# Reshaping a minibinder interface for a DUF4864 protein

The target was a DUF4864 domain-containing protein from Rhodobacterales.

Target sequence: MRFLKILAIVAVMNPLVAQAQVGDQARAYGALERTVLGQMEAFRDGDLTAAFEFASDDIQRYFGSPEVFGMMVARGFSMVVDPEDVTFLDNRPEGRSVWQKVLVKSKSGESFVLDYELVPDSEGWKINAVLPVPASGLSA

Starting binder: NEDEDEDGSGDERRRRLLQEIYEKIIFALWLVILIIRMLKKGDYEMAEVLFKMLIKVLKELIEAIKAFLQ

Predicted complex (target, then binder):
């Protein structure tokens, strides 16, 4: 299968969507970004089962159920449940993982930078960790 | 309030507190796992951030245990 054919299938038809397909990766959300946004949308919808399915096998085995997982997210990372705005920053590979920094604005107006670990599996990308990034770490 | 400490109400309060304690323990251990991962990869700045989160969760856990024992 050709890469260009895959990009063309993803393209929405506005007149110059080509820039989103070819030159502007931030505008044409890739698989990593869609995974993060998909889990956030599942949390926003209250669909803990769907949100849990975006988590890696390791997270699923550790937390054991969508309910325990969802409660931990709500208590430790509530900014990902119903964000006002989400901006994807730099990412970098580490082994089989890709670490994706994400700027999240909450509905209260607070901003947070989170570092998402994404790991590949047979169904695409899964979220394996979410870490809080301190302000000092952003300039590094 | 005072009525929530009657027999049935007291049992439900203790069950909720016990569930809260369990969830905080699970989260605290998850933070320990992440801290160890960061130490192994030499990300000491992130390990320190996670350790501060762990301390906060442990303080909350202590308060939940105190409430359960009341």
């Amino acid at each position: 299968m050709r890469f260009l054919k895959i990009l063309a299938i993803v393209a929405v038809m506005n007149p110059l969507v080509a820039q989103a397909q070819v030159g502007d990766q931030a505008r044409a959300y890739g698989a990593l970004e869609r995974t993060v946004l998909g889990q956030m949308e599942a949390f926003r919808d209250g669909d803990l089962t769907a949100a849990f399915e975006f988590a890696s096998d390791d997270i699923q085995r550790y937390f054991g159920s969508p309910e325990v997982f969802g409660m931990m997210v709500a208590r430790g990372f509530s900014m990902v449940v119903d964000p006002e705005d989400v901006t994807f920053l730099d990412n970098r590979p580490e082994g089989r993982s890709v670490w994706q920094k994400v700027l999240v604005k909450s509905k209260s107006g607070e901003s947070f930078v989170l570092d998402y670990e994404l790991v590949p599996d047979s169904e695409g990308w899964k979220i394996n960790a979410v870490l809080p990034v301190p302000a000092s770490g952003l300039s590094a | 309030n005072e009525d929530e400490d009657e027999d049935g109400s007291g049992d439900e309060r203790r069950r909720r507190l016990l569930q809260e304690i369990y969830e905080k323990i699970i989260f605290a251990l998850w933070l320990v796992i992440l801290i160890i991962r960061m130490l192994k990869k030499g990300d000491y700045e992130m390990a320190e951030v996670l350790f501060k989160m762990l301390i906060k969760v442990l303080k909350e856990l202590i308060e939940a245990i105190k409430a359960f024992l009341q």

All structures and binding outcomes here were computed, not measured.

## The target's strands and the binder's first helix

The first variant carried the binder mutations K41Y and M46F, and its predicted affinity fell far below that of the starting design, which remained the reference. The binder's Lys41 had formed a salt bridge with target Glu94, despite lying near the target's positive Arg92, and its Met46 had rested against target Leu131, Pro132 and Val133. With both made aromatic, no reliable binding pose emerged. Lost charge pairing and added bulk were both plausible causes.

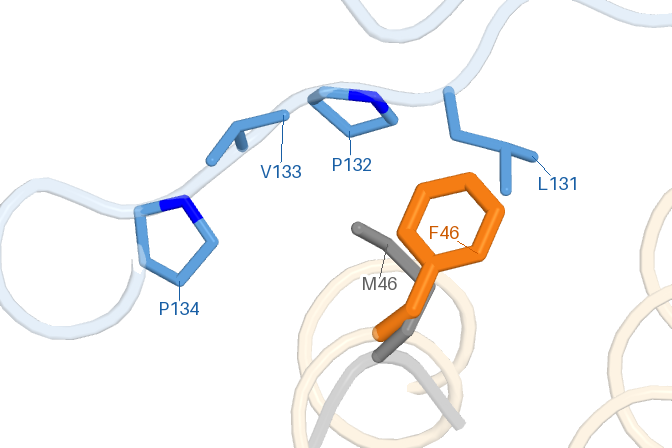
M46F overlaid on the reference pose near target Leu131 to Pro134, with the old side chain gray, the new one orange and target residues blue. The close-ups each come from a single predicted structure, whose polar contacts are dashed; only those that persist from model to model count as bonds in the text.

Combining E23K with K41W also sent predicted affinity down steeply. Binder Glu23, on the first helix, had leaned against target Met71, but the variant could not be placed with confidence. Both variants so far had removed the lysine that paired with target Glu94, which suggested that this bridge mattered, although neither tested it alone.

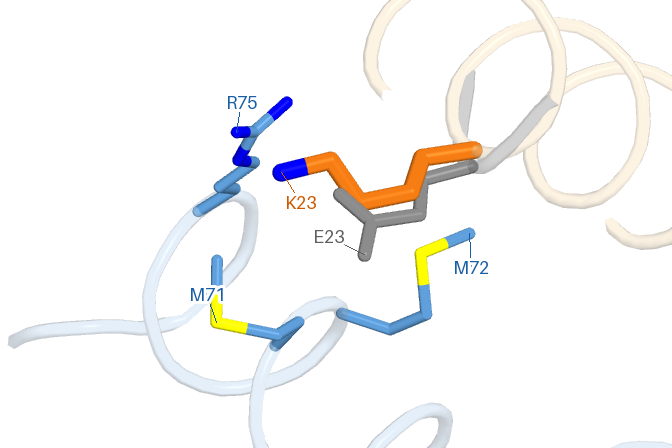
E23K overlaid on the reference pose, beside target Met71, Met72 and Arg75.

With M46Q and V49A, both on the binder's second helix, predicted affinity stayed about level, and the reference was kept. Binder Gln46 still touched target Leu131 and traded methionine's other contacts for a hydrogen bond to the backbone of target Pro132. The smaller Ala49 of the binder reached target Pro134 but no longer Pro132, while binder Glu23 gained contact with target Val68. The gains may have offset the lost packing.

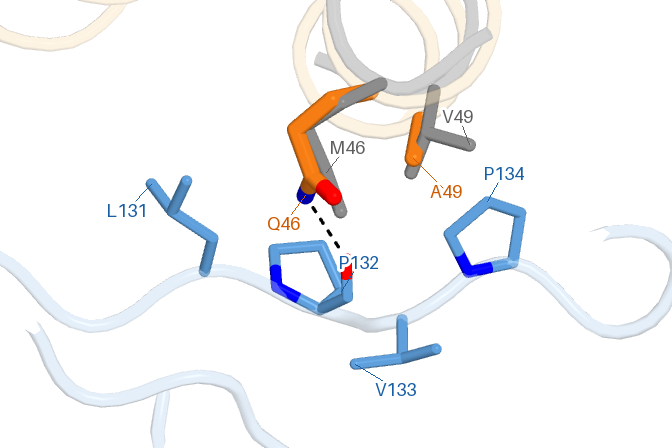
M46Q and V49A beside the target stretch from Leu131 to Pro134.

The variant bearing L29A and I33M was inferior by the score. Binder Leu29 had only grazed target Tyr62, and alanine made no lasting contact. At binder position 33, methionine lay against that same tyrosine, as isoleucine had. Such small contact changes did not explain the decline.

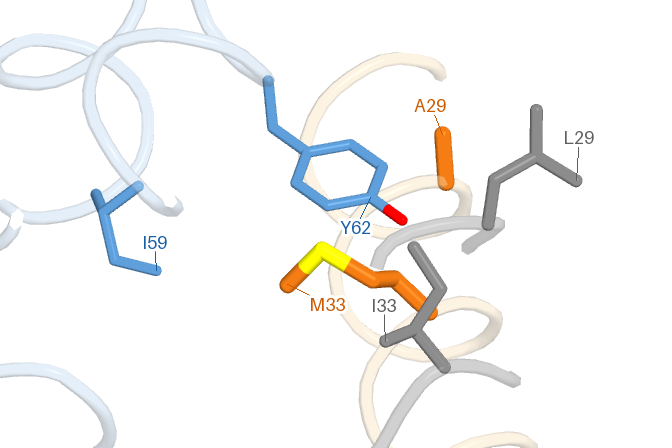
L29A and I33M with target Ile59 and Tyr62.

## Around target Leu131 and Met71

E45A together with L50V lowered predicted affinity sharply. Binder Glu45 had merely brushed target Pro134, a contact that alanine gave up. Binder Leu50 had sat against target Leu131, whereas valine met target Met72 in a shifted pose. Elsewhere, the binder's Phe27, Met38 and Met46 lost their contacts with target Gly76, Leu131 and Pro132, respectively. Shortening two side chains thus appeared to unsettle both contacting helices.

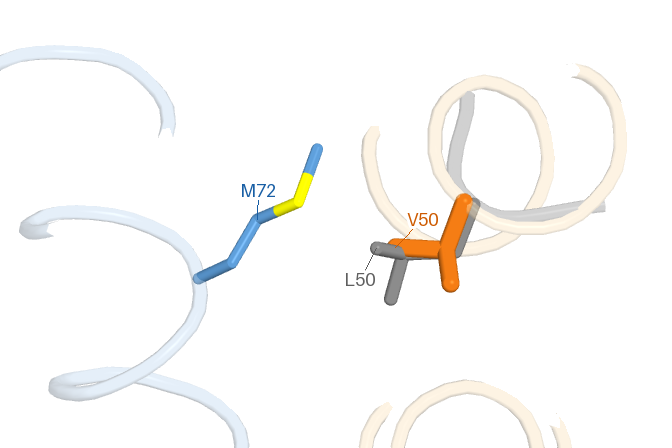
L50V near target Met72, with the old binder overlaid on the new pose.

Next came E23F with L50Q, a pair that proved far inferior by the score. Binder Phe23 kept the contact with target Met71 and added Arg75. Binder Gln50 still met target Leu131, but binder Met53 lost target Pro132. A polar amide may have been costly in leucine's nonpolar surroundings, though the new phenylalanine could also have contributed.

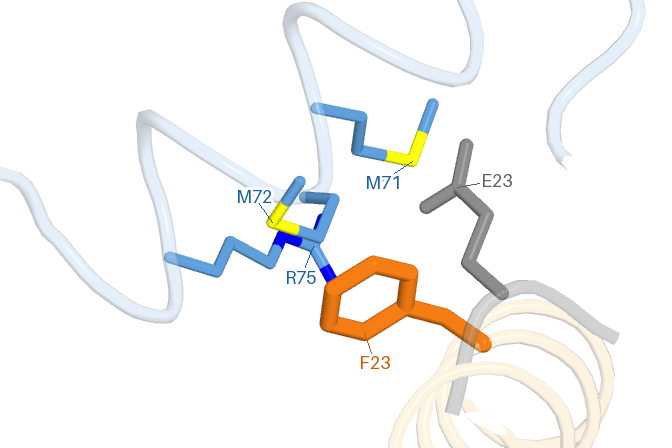
E23F with target Met71, Met72 and Arg75.

When M46Q was paired with L50V, predicted affinity fell. Binder Gln46 again touched target Leu131 and hydrogen-bonded to the Pro132 backbone, while binder Val50 had no stable partner on the target. Since M46Q had been tolerated alongside V49A, the likelier cause was valine, one carbon shorter than leucine and here out of reach of target Leu131.

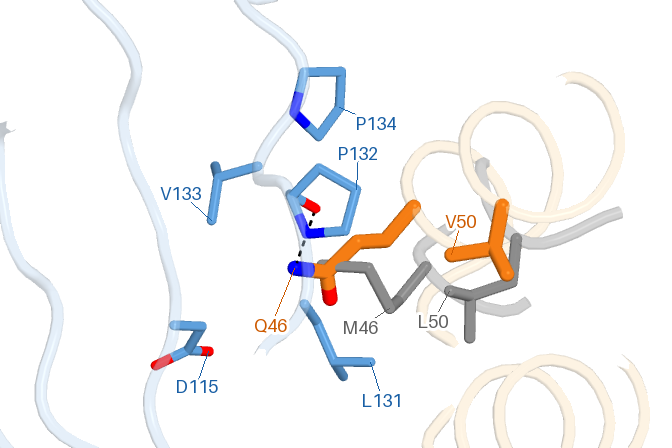
M46Q and L50V with target Asp115 and Leu131 to Pro134.

The E23D and V49F variant was likewise inferior by the score. The shorter Asp23 of the binder scarcely reached target Met71. Binder Phe49 contacted target Pro132 and Pro134, just as valine had, and binder Met46 lost target Val133. The ring therefore brought no new partner, and thinner packing elsewhere may have accounted for the loss.

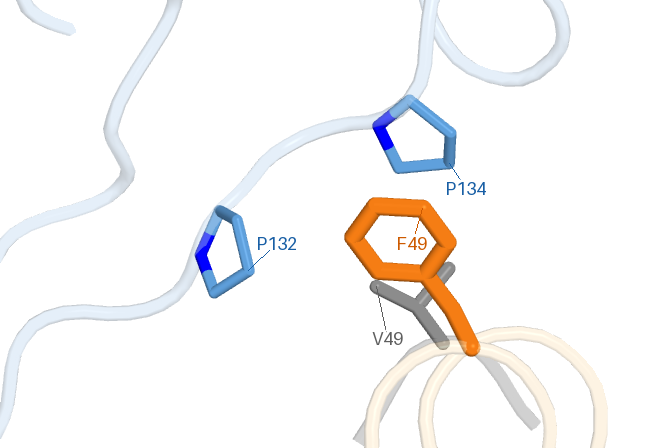
V49F beside target Pro132 and Pro134.

I25T with V49A left predicted affinity essentially unchanged, so neither mutation was kept. Binder position 25 made no persistent target contact with either side chain. Binder Ala49 again retained target Pro134 and released Pro132, while the binder's Met46 picked up target Pro134 and its Met53 picked up target Gly76. This second neutral result with alanine suggested that position 49 needed little bulk.

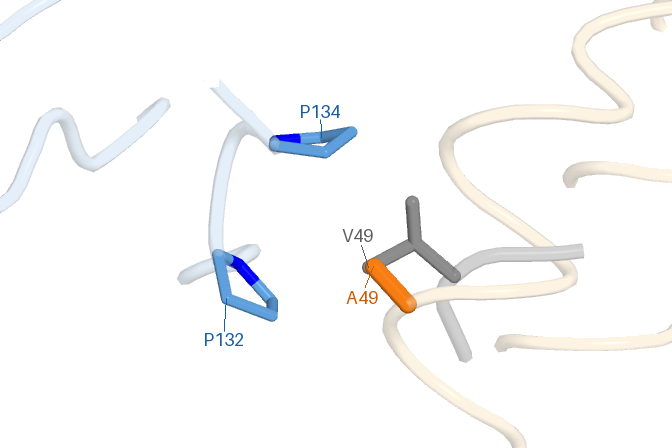
V49A beside target Pro132 and Pro134.

## Across the target's helices and strands

Predicted affinity dropped with E20P and I26T. Binder Glu20 had rested on target Arg75, and proline lost that contact. Binder Thr26 preserved isoleucine's packing against target Tyr62 and Phe63 and the backbone hydrogen bond to Tyr62, and binder Tyr22 gained target Val68. Proline tends to disturb helices, and threonine put a hydroxyl beside aromatic rings, so either could have been responsible.

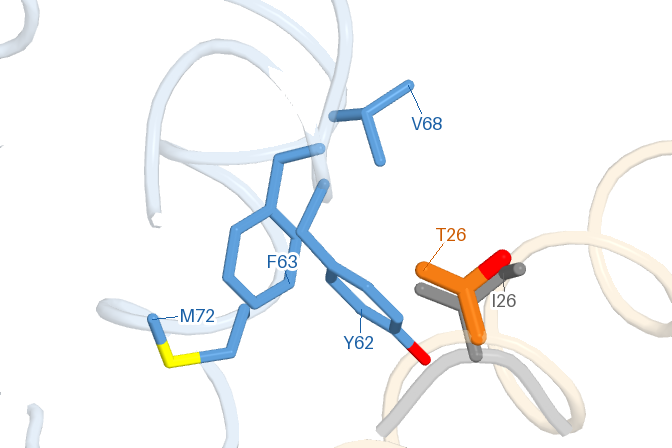
I26T among target Tyr62, Phe63, Val68 and Met72.

The combination of L34Q and M46I raised predicted affinity and became the new reference. Binder Gln34 lay against target Leu131, as leucine had, and binder Ile46 kept Leu131 while giving up target Pro132 and Val133. The binder's Trp30 exchanged target Ile59 for Phe77, its Met53 exchanged target Pro132 for Gly76, and its Glu23 gained target Val68. The benefit may have come from this redistributed packing, but it could not be assigned to either mutation alone.

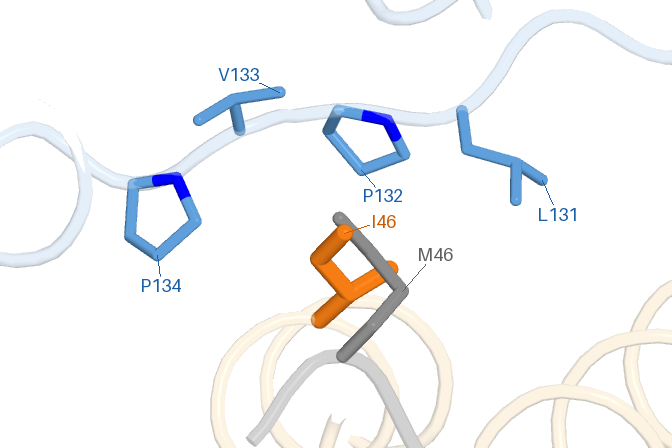
M46I beside target Leu131, Pro132, Val133 and Pro134.

## The target's helical face, from Tyr62 to Gly76

Added to this reference, E23K and K24Y gave about the same predicted affinity and were not carried forward. Binder Lys23 kept target Val68 and Met71 and formed a salt bridge with target Glu67. Binder Lys24 had held a positive charge near target Arg75, whereas tyrosine packed against the arginine and hydrogen-bonded to it. Binder Lys41, however, lost its packing against target Glu94. Attractive new contacts did not add up to a net gain.

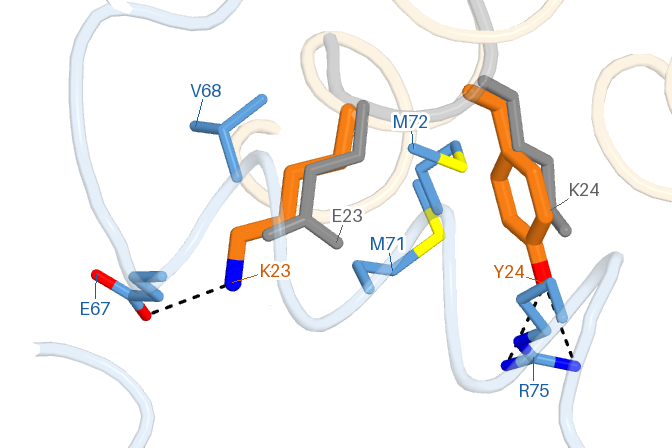
E23K and K24Y with target Glu67, Val68, Met71 and Arg75.

F27L plus Q34E was far inferior by the score. In the reference, binder Phe27 lay against target Met72, Arg75 and Gly76, and binder Gln34 against target Leu131. The variant had no trustworthy pose to compare. Leucine may have been too small to replace the flat ring, or glutamate's charge may have been unwelcome beside a nonpolar side chain.

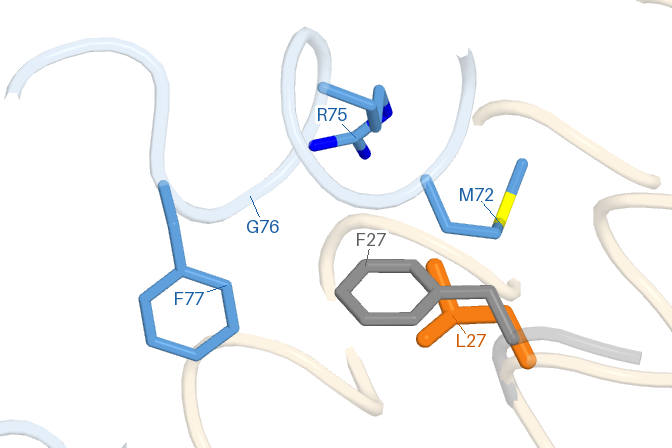
F27L overlaid on the reference pose, with target Met72, Arg75, Gly76 and Phe77.

After I26E and F27Y, predicted affinity again fell steeply. Binder Ile26 had nestled among target Tyr62, Phe63 and Val68, but the variant's placement was too uncertain to define new contacts. Burying a carboxylate in that hydrophobic patch would probably be costly, as might burying tyrosine's hydroxyl where binder Phe27 had sat.

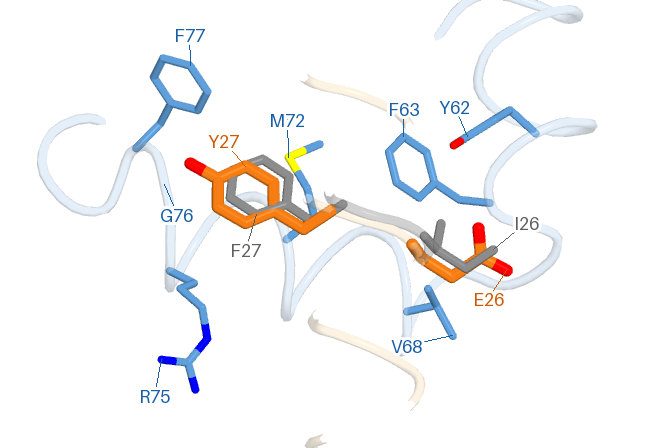
I26E and F27Y with target residues including Tyr62, Phe63, Val68, Met72 and Arg75.

A variant with I26Y and V57S was also much inferior by the score. Binder Tyr26 kept the packing and backbone hydrogen bond with target Tyr62 but lost target Phe63 and Val68. Binder Ser57 gave up valine's faint contact with target Arg75, and the binder's Glu23 and Met53 parted from target Val68 and Gly76, respectively. Tyrosine seemed too large for isoleucine's niche, although the serine's effect was not separated out.

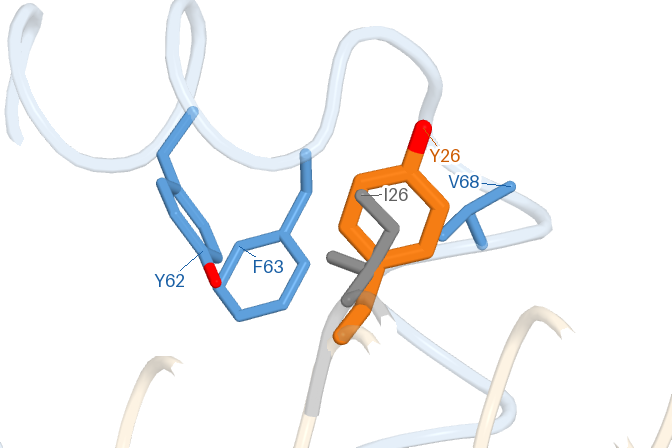
I26Y with target Tyr62, Phe63 and Val68.

With K24Y and I26V, predicted affinity rose, and this variant replaced the reference. Binder Tyr24 again exchanged a like-charge encounter with target Arg75 for packing and a hydrogen bond. Binder Val26 retained target Tyr62, Phe63 and Val68, along with the backbone hydrogen bond. Relief of charge repulsion was a plausible explanation, but K24Y had brought no net gain alongside E23K, so its partner mutation seemed to matter too.

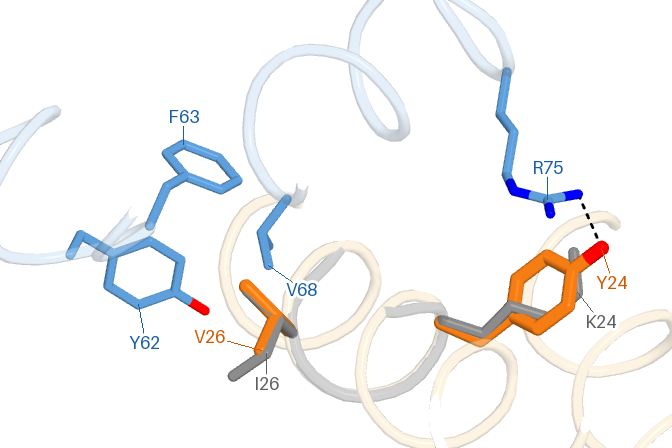
K24Y and I26V with target Tyr62, Phe63, Val68 and Arg75.

## The interface as a whole

The best design carried K24Y, I26V, L34Q and M46I, and its predicted affinity exceeded that of the starting binder.

Final binder: NEDEDEDGSGDERRRRLLQEIYEYIVFALWLVIQIIRMLKKGDYEIAEVLFKMLIKVLKELIEAIKAFLQ

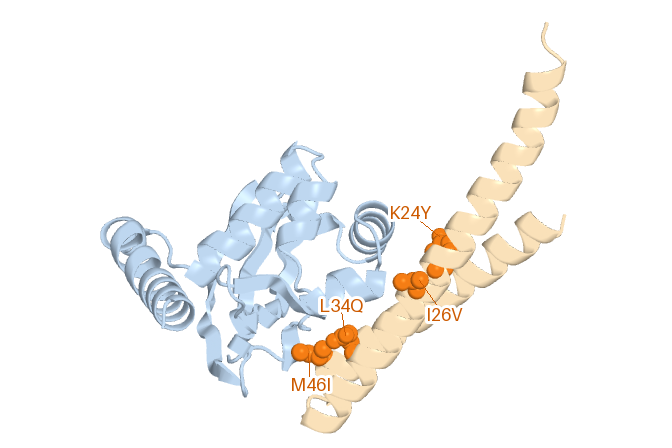
The final complex, with the target pale blue, the binder pale orange and the side chains changed by K24Y, I26V, L34Q and M46I as orange spheres.

Because mutations came in pairs, preferences at single positions remained inferences. On the target's helical face, the predictions favored a compact hydrophobic residue, valine or isoleucine, at binder position 26, phenylalanine at 27, and tyrosine at 24 beside target Arg75. Binder Trp30, never mutated, lay against target Tyr62, Phe63 and Phe77.

Along the target's strands, they favored surrounding Leu131 with the binder's Gln34, Ile46 and Leu50, joined by the untested Met38, and keeping a small valine or alanine at binder position 49. Salt bridges linked the binder's Glu20, Arg37 and Lys41 to target Arg75, Glu117 and Glu94, respectively, although Arg37 was never varied.

The predictions disfavored variants with a charged, polar or aromatic residue at binder position 26, leucine or tyrosine at 27, an aromatic ring at 41, or a shorter or polar residue at 50. Overall, they favored a snug hydrophobic center with complementary charges and hydrogen bonds around it.